User: The target is a RelE/ParE family toxin from a Sphingomonas type II toxin-antitoxin system, and the binder is an antibody Fv.

Target: MKDIRWAKLATDDVEAIERWYRGVDQELAAKMLDRIVSSTRLLSDHALAGPIELYGTRRKRRVAGTPYNLFYRVTGDHVRVLRVLHHAQDQSRR

Starting design: VH: EVQLLESGGGLEQPGGSLRLSCVVSGFNLENHSMNWVRQAPGKGLEWVAIILALFGLTYHADSVKGRFTISRDDSKNTLFLQMNNLRAEDTAVYYCTTANSEGRIYGLVFWGQGTLVTVSS VL: DIVMTQSPLSLPVSPGEPASISCRSTQSLDDDDGDFLDWYLQKPGQSPQLLIYLASKRASGVPDRFSGSGSGTYFTLKISRVEAEDFGVYYCVQNVDIYETFGQGTKLEIK

A model of the two together, with the target as the first chain:
Amino acid sequence: MKDIRWAKLATDDVEAIERWYRGVDQELAAKMLDRIVSSTRLLSDHALAGPIELYGTRRKRRVAGTPYNLFYRVTGDHVRVLRVLHHAQDQSRR
Amino acid sequence: EVQLLESGGGLEQPGGSLRLSCVVSGFNLENHSMNWVRQAPGKGLEWVAIILALFGLTYHADSVKGRFTISRDDSKNTLFLQMNNLRAEDTAVYYCTTANSEGRIYGLVFWGQGTLVTVSS
Amino acid sequence: DIVMTQSPLSLPVSPGEPASISCRSTQSLDDDDGDFLDWYLQKPGQSPQLLIYLASKRASGVPDRFSGSGSGTYFTLKISRVEAEDFGVYYCVQNVDIYETFGQGTKLEIK
């Protein structure tokens, strides 16, 4: 079981997601955050399950029930969450 | 207009406890990551703890882990630091502080005035 | 943990002269948006104030005599002409992740 650490960019991504959905529906914002947290707990147990991106050691995992992907890197005893991006943003950055 | 106002500092004996408060105005603290940073007299700055917007996940510096607990009460827009088993080394001014996440400014832009905690026997 | 080391720790300077402060980290601070290194000024009796973020970007209201540069593990803050209001203690800090660490501080003081 690996400890989860958050890159500053990833915490900023999550804050932006919450801010967007709170402007639309506060209950939906809470659901999005809950799903993101739940997905990171799966990384603690199964960090190597996501595919490696082209040109890097970054791994990607879809947050179930949302349009978002977690991007992360595995080190010895930590999983570092790098980004939380909408899948459309992921496609535009490829 | 953003304001951060710390309170709850004071004199305490080693092994004692204090709870610091930071009343926030100008934004809803539940939507932002919030930090405590301390400064021992005549010394530099030291990060102490963060509470993330992400369901209030918390992280603490190794020097305080297990003794201090960051928390918040969203209904009062107030950040807390519960300080247990105090040591002389915890003597410092404690600041609550946060970044402005818009415009990709990741640095700590908003700071309170600080509250002094003194731990002496 | 990422250790931040500043040099010098004390810098006596006369008003009107330039000043330069360096900061080294034990690990690279580079990430997608650039180098996660900030500079703060703490004037006597005041809370810290953000000067530079992402190694080189000036915070709002910060005069253009302040400039930051560097990348990876070595960074520099420069003041082209020191003014009376610039004296105090300068800190570098890494914030590449949530476990932020500060340098020891550099006291800029009147020569």

How does it sit?

Advisor: Numbering is sequential along each chain; binder residues are marked heavy or light, and the rest are the target's. Heavy Leu52, Leu54 and Phe55 rest on helical Thr11, Val14, Leu33 and Val37. Light CDR3 forms backbone hydrogen bonds with Trp6 and Lys8, while light Asp32 and Glu100 form salt bridges. All structures and binding effects here are computed estimates awaiting experimental confirmation.

User: What does heavy leucine 54 to phenylalanine do?

Advisor: The leucine packs against Val14. The substitution comes out ahead in the prediction and becomes the parent sequence. The ring reaches Glu15 and Leu33, perhaps filling the space between them better.

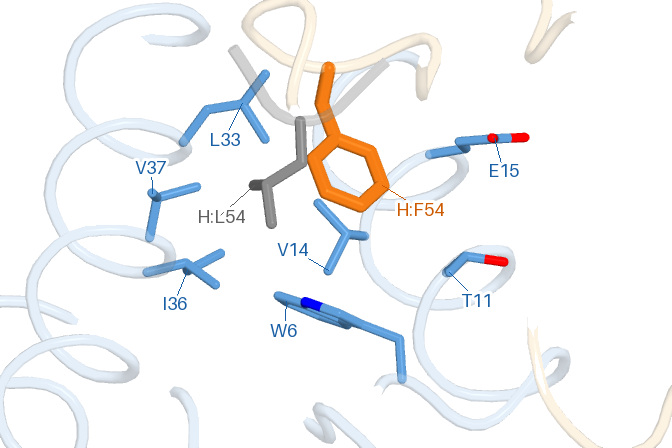
Heavy leucine 54 to phenylalanine near Val14, Glu15 and Leu33, with the old side chain gray, the new orange and target residues blue. These views use one predicted model apiece and draw its polar contacts as dashes; a bond that most other predictions lack is treated as absent in the text.

User: And light isoleucine 98 to valine?

Advisor: The isoleucine lies against Trp6, and their backbones hydrogen-bond. The prediction is about level, so the parent sequence stays. Valine keeps both contacts, suggesting the extra carbon matters little, though heavy Tyr59 loses its bond to Trp6.

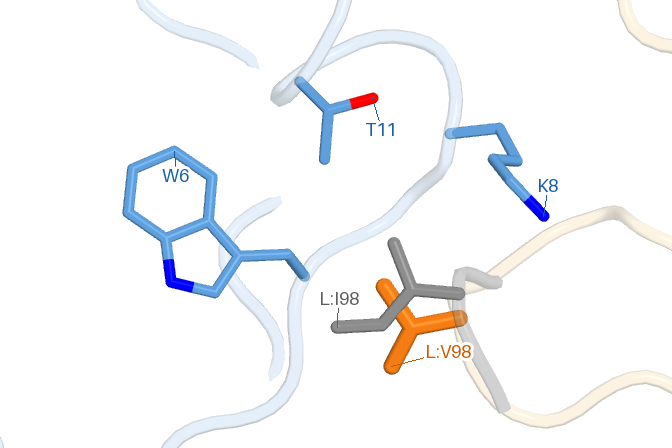
Light isoleucine 98 to valine beside Trp6 and Lys8.

User: Light aspartate 97 to glutamate?

Advisor: The aspartate forms a salt bridge with Arg80. This step comes out behind in the prediction and is dropped. The bridge survives, but light-chain packing on Arg5, Trp6 and Lys8 slips, so the longer side chain may disturb its current neighbors.

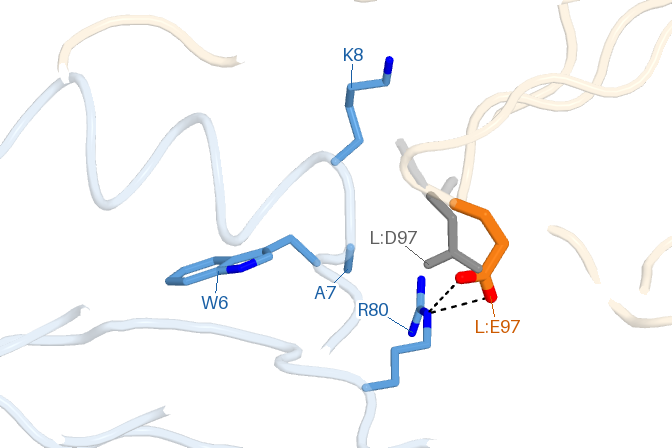
Light aspartate 97 to glutamate beside Arg80.

User: What about heavy alanine 53 to valine?

Advisor: The alanine touches Glu15. Predicted binding hardly moves, and alanine stays. Valine keeps that contact; heavy Asn31 gains a hydrogen bond to Arg22 while heavy Phe54 leaves Glu15, possibly an even trade.

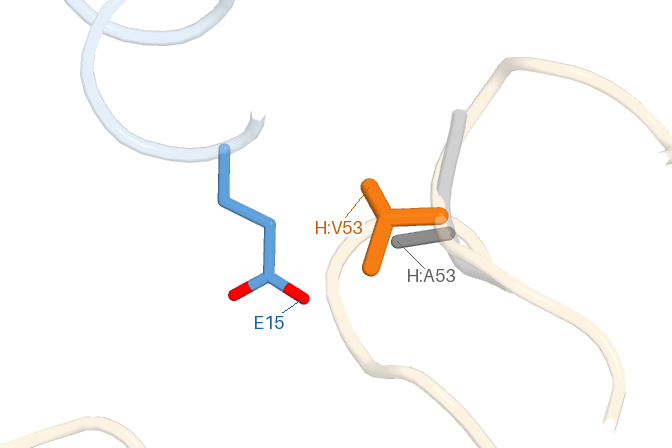
Heavy alanine 53 to valine beside Glu15.

User: Light glutamate 100 to proline?

Advisor: The glutamate pairs with Lys8. Proline comes out far behind in the prediction and is discarded. The model finds no reliable placement for the binder; losing the charge and constraining the loop could both contribute.

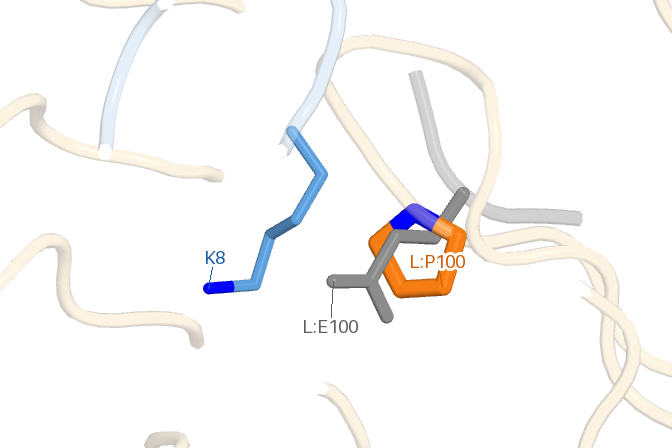
Light glutamate 100 to proline beside Lys8.

User: What if heavy phenylalanine 54 to alanine, light aspartate 32 to leucine and light isoleucine 98 to tyrosine come together?

Advisor: The old residues respectively contact Glu15 and Leu33, Leu9 and Arg83, and Trp6. The trio falls behind in the prediction and is not kept. Heavy Ala54 meets Val14, Glu18 and Leu33, light Tyr98 holds Trp6, and light Leu32 touches Arg83 without the salt bridge. That loss may matter, but no substitution is isolated.

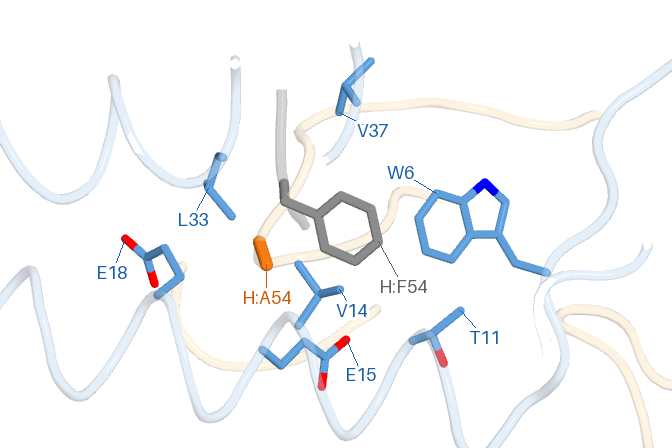
Heavy phenylalanine 54 to alanine near Val14, Glu18 and Leu33.

User: Light aspartate 35 to asparagine?

Advisor: The aspartate has no lasting target contact. The two versions come out roughly even in the prediction, leaving the parent sequence unchanged. Asparagine makes none either, which probably explains the tie.

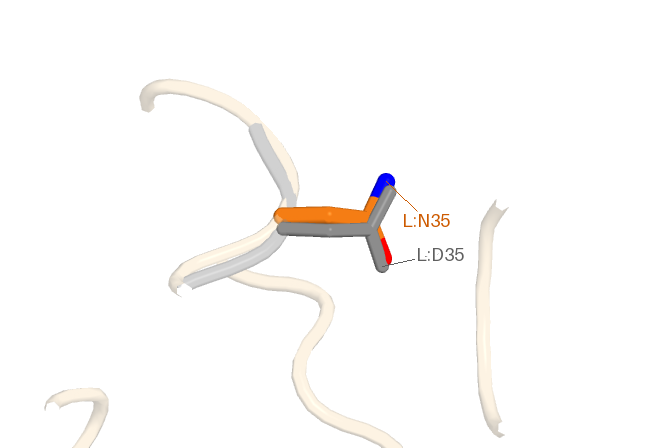
Light aspartate 35 to asparagine, with no target residue close enough to draw.

User: How about heavy phenylalanine 55 to leucine, heavy tyrosine 106 to threonine and light phenylalanine 36 to methionine?

Advisor: These rings respectively cover Leu33, Lys8 and Asp12, and Lys8 and Leu9. The prediction puts the combination behind, so all three rings stay. Heavy Leu55 reaches Trp6, Val14 and Val37, but heavy Thr106 only grazes the target and light Met36 retains just Leu9. Thinner packing and light Asp32's lost bridge to Arg83 may share the blame.

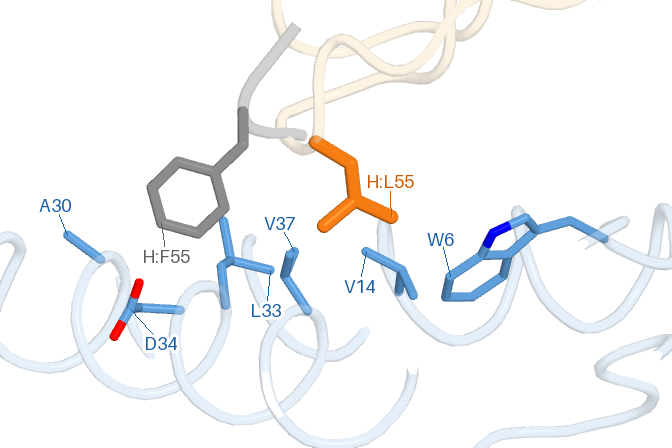
Heavy phenylalanine 55 to leucine near Trp6, Val14 and Val37.

User: Heavy leucine 57 to isoleucine?

Advisor: The leucine brushes Trp6 and Val37. Isoleucine lands far behind in the prediction and is dropped. It packs against Val37, and the contacts do not explain the decline.

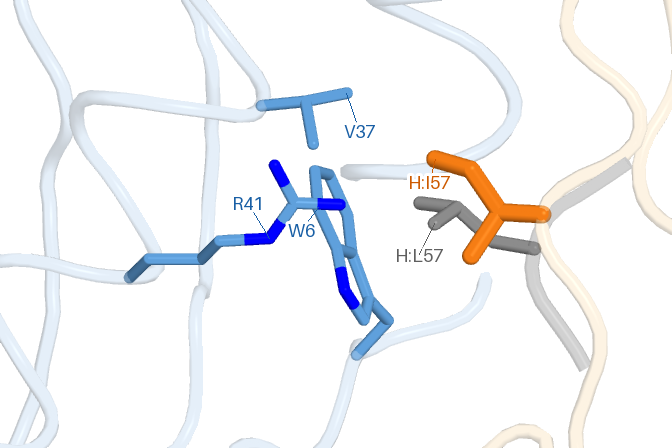
Heavy leucine 57 to isoleucine near Trp6 and Val37.

User: Light aspartate 97 to valine?

Advisor: The aspartate is Arg80's salt-bridge partner. Valine comes out behind in the prediction and is not retained. The binder shifts, placing valine against Glu27 and taking heavy Tyr106 off Lys8. An acid here may help fix the orientation.

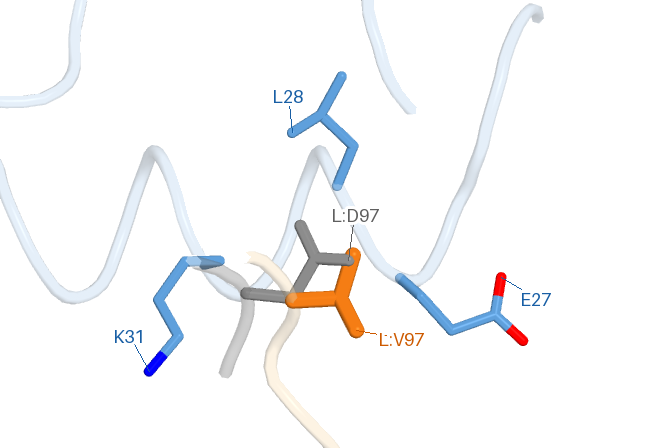
Light aspartate 97 to valine near Glu27, with the old binder laid onto the new pose.

User: Heavy phenylalanine 55 to tyrosine?

Advisor: The phenylalanine rests on Leu33. Tyrosine comes out ahead in the prediction, giving a new parent sequence. It packs on Leu33, Asp34 and Val37 and hydrogen-bonds to Asp34, with a backbone-mediated bond to Glu18; heavy Glu30 also pairs with Arg22. A hydroxyl-tipped ring seems suited to a hydrophobic patch with an acidic edge.

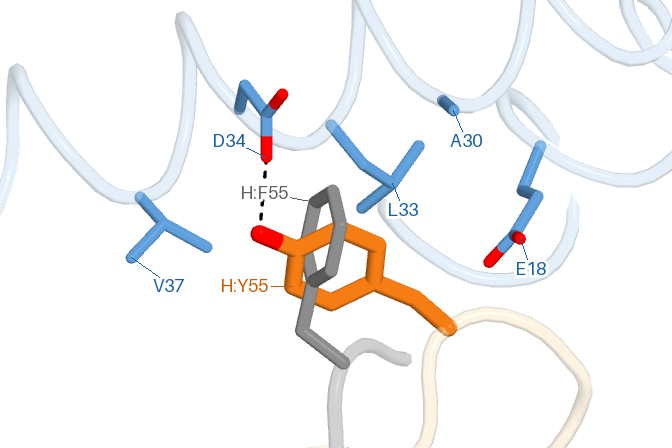
Heavy phenylalanine 55 to tyrosine near Glu18, Leu33, Asp34 and Val37.

User: Light asparagine 95 to leucine?

Advisor: The asparagine only skims Lys8. In the prediction this step comes out far behind, so asparagine remains. Leucine packs on Lys8, which leaves the result unexplained, though a polar side chain might help shape the loop.

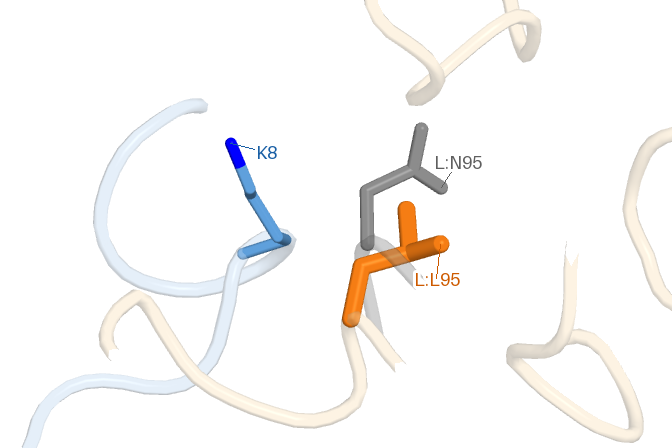
Light asparagine 95 to leucine beside Lys8.

User: Heavy leucine 52 to alanine?

Advisor: The leucine sits against Thr11. Predicted binding falls far behind, and the substitution is dropped. Alanine has no stable contact, and heavy Tyr55 loses its bonds to Glu18 and Asp34, suggesting that leucine braces the loop.

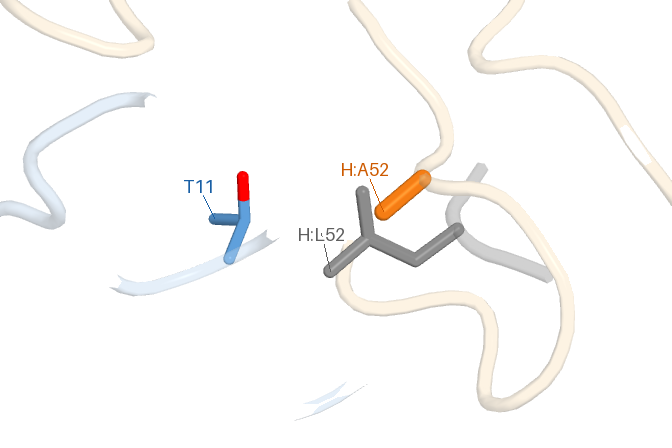
Heavy leucine 52 to alanine beside Thr11.

User: What about heavy phenylalanine 54 to leucine, heavy serine 101 to arginine and light tyrosine 99 to asparagine?

Advisor: The phenylalanine now lies along Glu15, Glu18, Arg19 and Arg22, the serine has no regular partner, and the tyrosine rests on Arg5. Together the substitutions come out ahead in the prediction and enter the parent sequence. Heavy Leu54 keeps Glu18, Arg19 and Arg22, light Asn99 scarcely reaches Arg5, and salt bridges join heavy Arg101 to Glu15 and heavy Lys65 to Asp3. Charge pairing plausibly helps, but the credit cannot be divided.

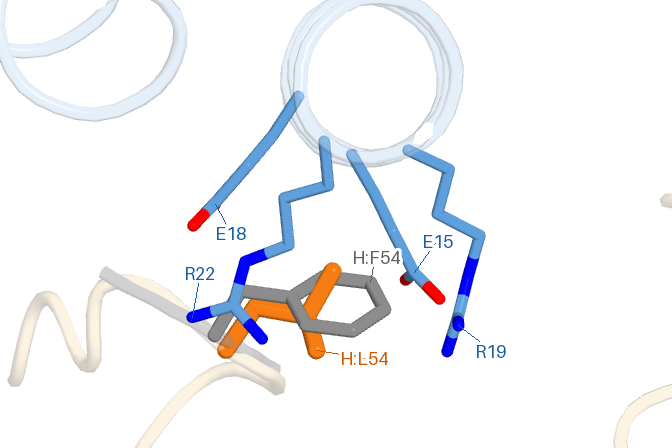
Heavy phenylalanine 54 to leucine near Glu18, Arg19 and Arg22.

User: And light aspartate 97 to glutamate in this background?

Advisor: The aspartate still pairs with Arg80. This time the prediction is about level, and aspartate stays. Glutamate bridges both Arg5 and Arg80, while heavy Lys65 loses Asp3. The cost of the extra length apparently depends on the surroundings.

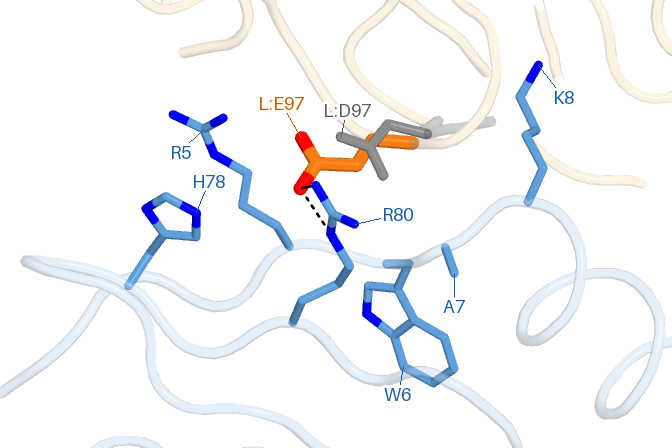
Light aspartate 97 to glutamate near Arg5 and Arg80.

User: Heavy leucine 54 to phenylalanine, heavy tyrosine 55 to arginine and light aspartate 31 to leucine?

Advisor: The leucine contacts Glu18, Arg19 and Arg22; the tyrosine Glu18, Leu33, Asp34 and Val37; the aspartate Leu9. This set comes out far behind in the prediction and is discarded. Heavy Arg55 pairs with Asp34 but loses Glu18, heavy Phe54 moves toward Trp6 and Val14, and light Leu31 makes only glancing contacts. The heavy chain's lost hold on Arg19 and Arg22 may contribute, though no single substitution can be blamed.

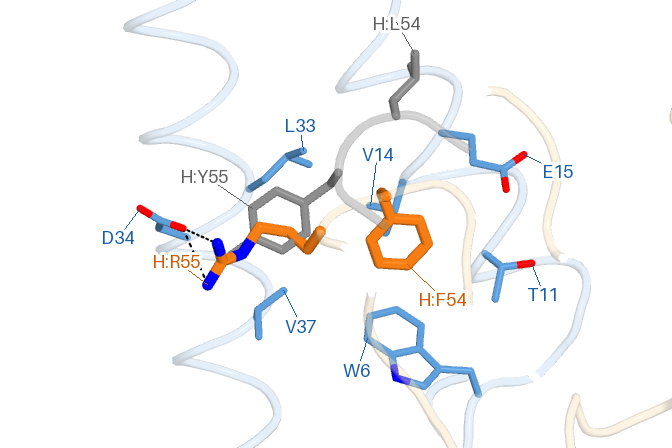
Heavy tyrosine 55 to arginine and heavy leucine 54 to phenylalanine near Trp6, Val14, Leu33 and Asp34.

User: Light valine 96 to isoleucine?

Advisor: The valine makes backbone hydrogen bonds with Lys8 and Arg80. Neither version comes out ahead in the prediction, so valine stays. Isoleucine keeps both bonds, which probably depend little on the side chain.

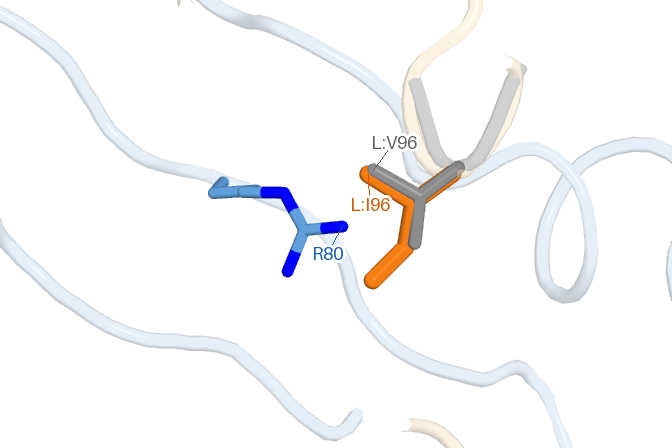
Light valine 96 to isoleucine beside Arg80.

User: Which design is best overall?

Advisor: The current parent sequence, carrying heavy Tyr55, heavy Arg101 and light Asn99, with heavy position 54 back at leucine. It comes out far ahead of the start in the prediction, with a confidently modelled interface.

Final design: VH: EVQLLESGGGLEQPGGSLRLSCVVSGFNLENHSMNWVRQAPGKGLEWVAIILALYGLTYHADSVKGRFTISRDDSKNTLFLQMNNLRAEDTAVYYCTTANREGRIYGLVFWGQGTLVTVSS VL: DIVMTQSPLSLPVSPGEPASISCRSTQSLDDDDGDFLDWYLQKPGQSPQLLIYLASKRASGVPDRFSGSGSGTYFTLKISRVEAEDFGVYYCVQNVDINETFGQGTKLEIK

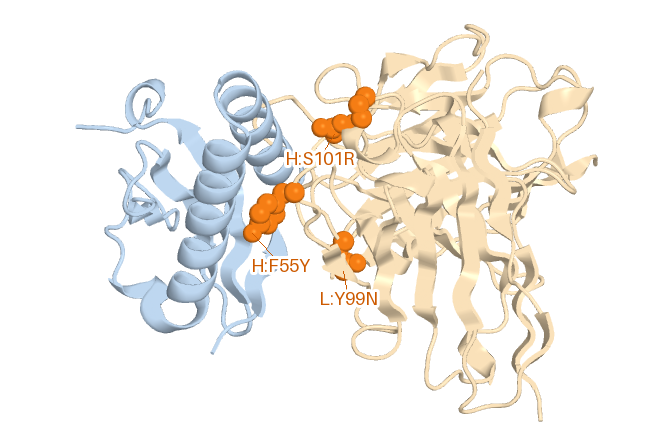
The final complex, with the target pale blue, the binder pale orange and side chains that differ from the start as orange spheres.

User: What does this target want from a binder?

Advisor: The predictions favor leucine's bulk at heavy 52 against Thr11, and tyrosine at heavy 55, covering Leu33 and Val37 while bonding to Asp34. Heavy 54 takes leucine or phenylalanine depending on context. Light 96 and 98 supply backbone bonds to Lys8 and Trp6 and tolerate the similar branched side chains tried.

Around these, the favored design matches charges: acids at light 97 for Arg80 and light 100 for Lys8 and, with less direct evidence, light Asp32 for Arg83, heavy Glu30 for Arg22 and heavy Arg101 for Glu15. Heavy Tyr106 and light Phe36 cover Lys8 and Leu9.

The predictions disfavor shrinking heavy 52, proline at light 100 and valine at light 97. They also warn against isoleucine at heavy 57 and leucine at light 95, even though both add packing.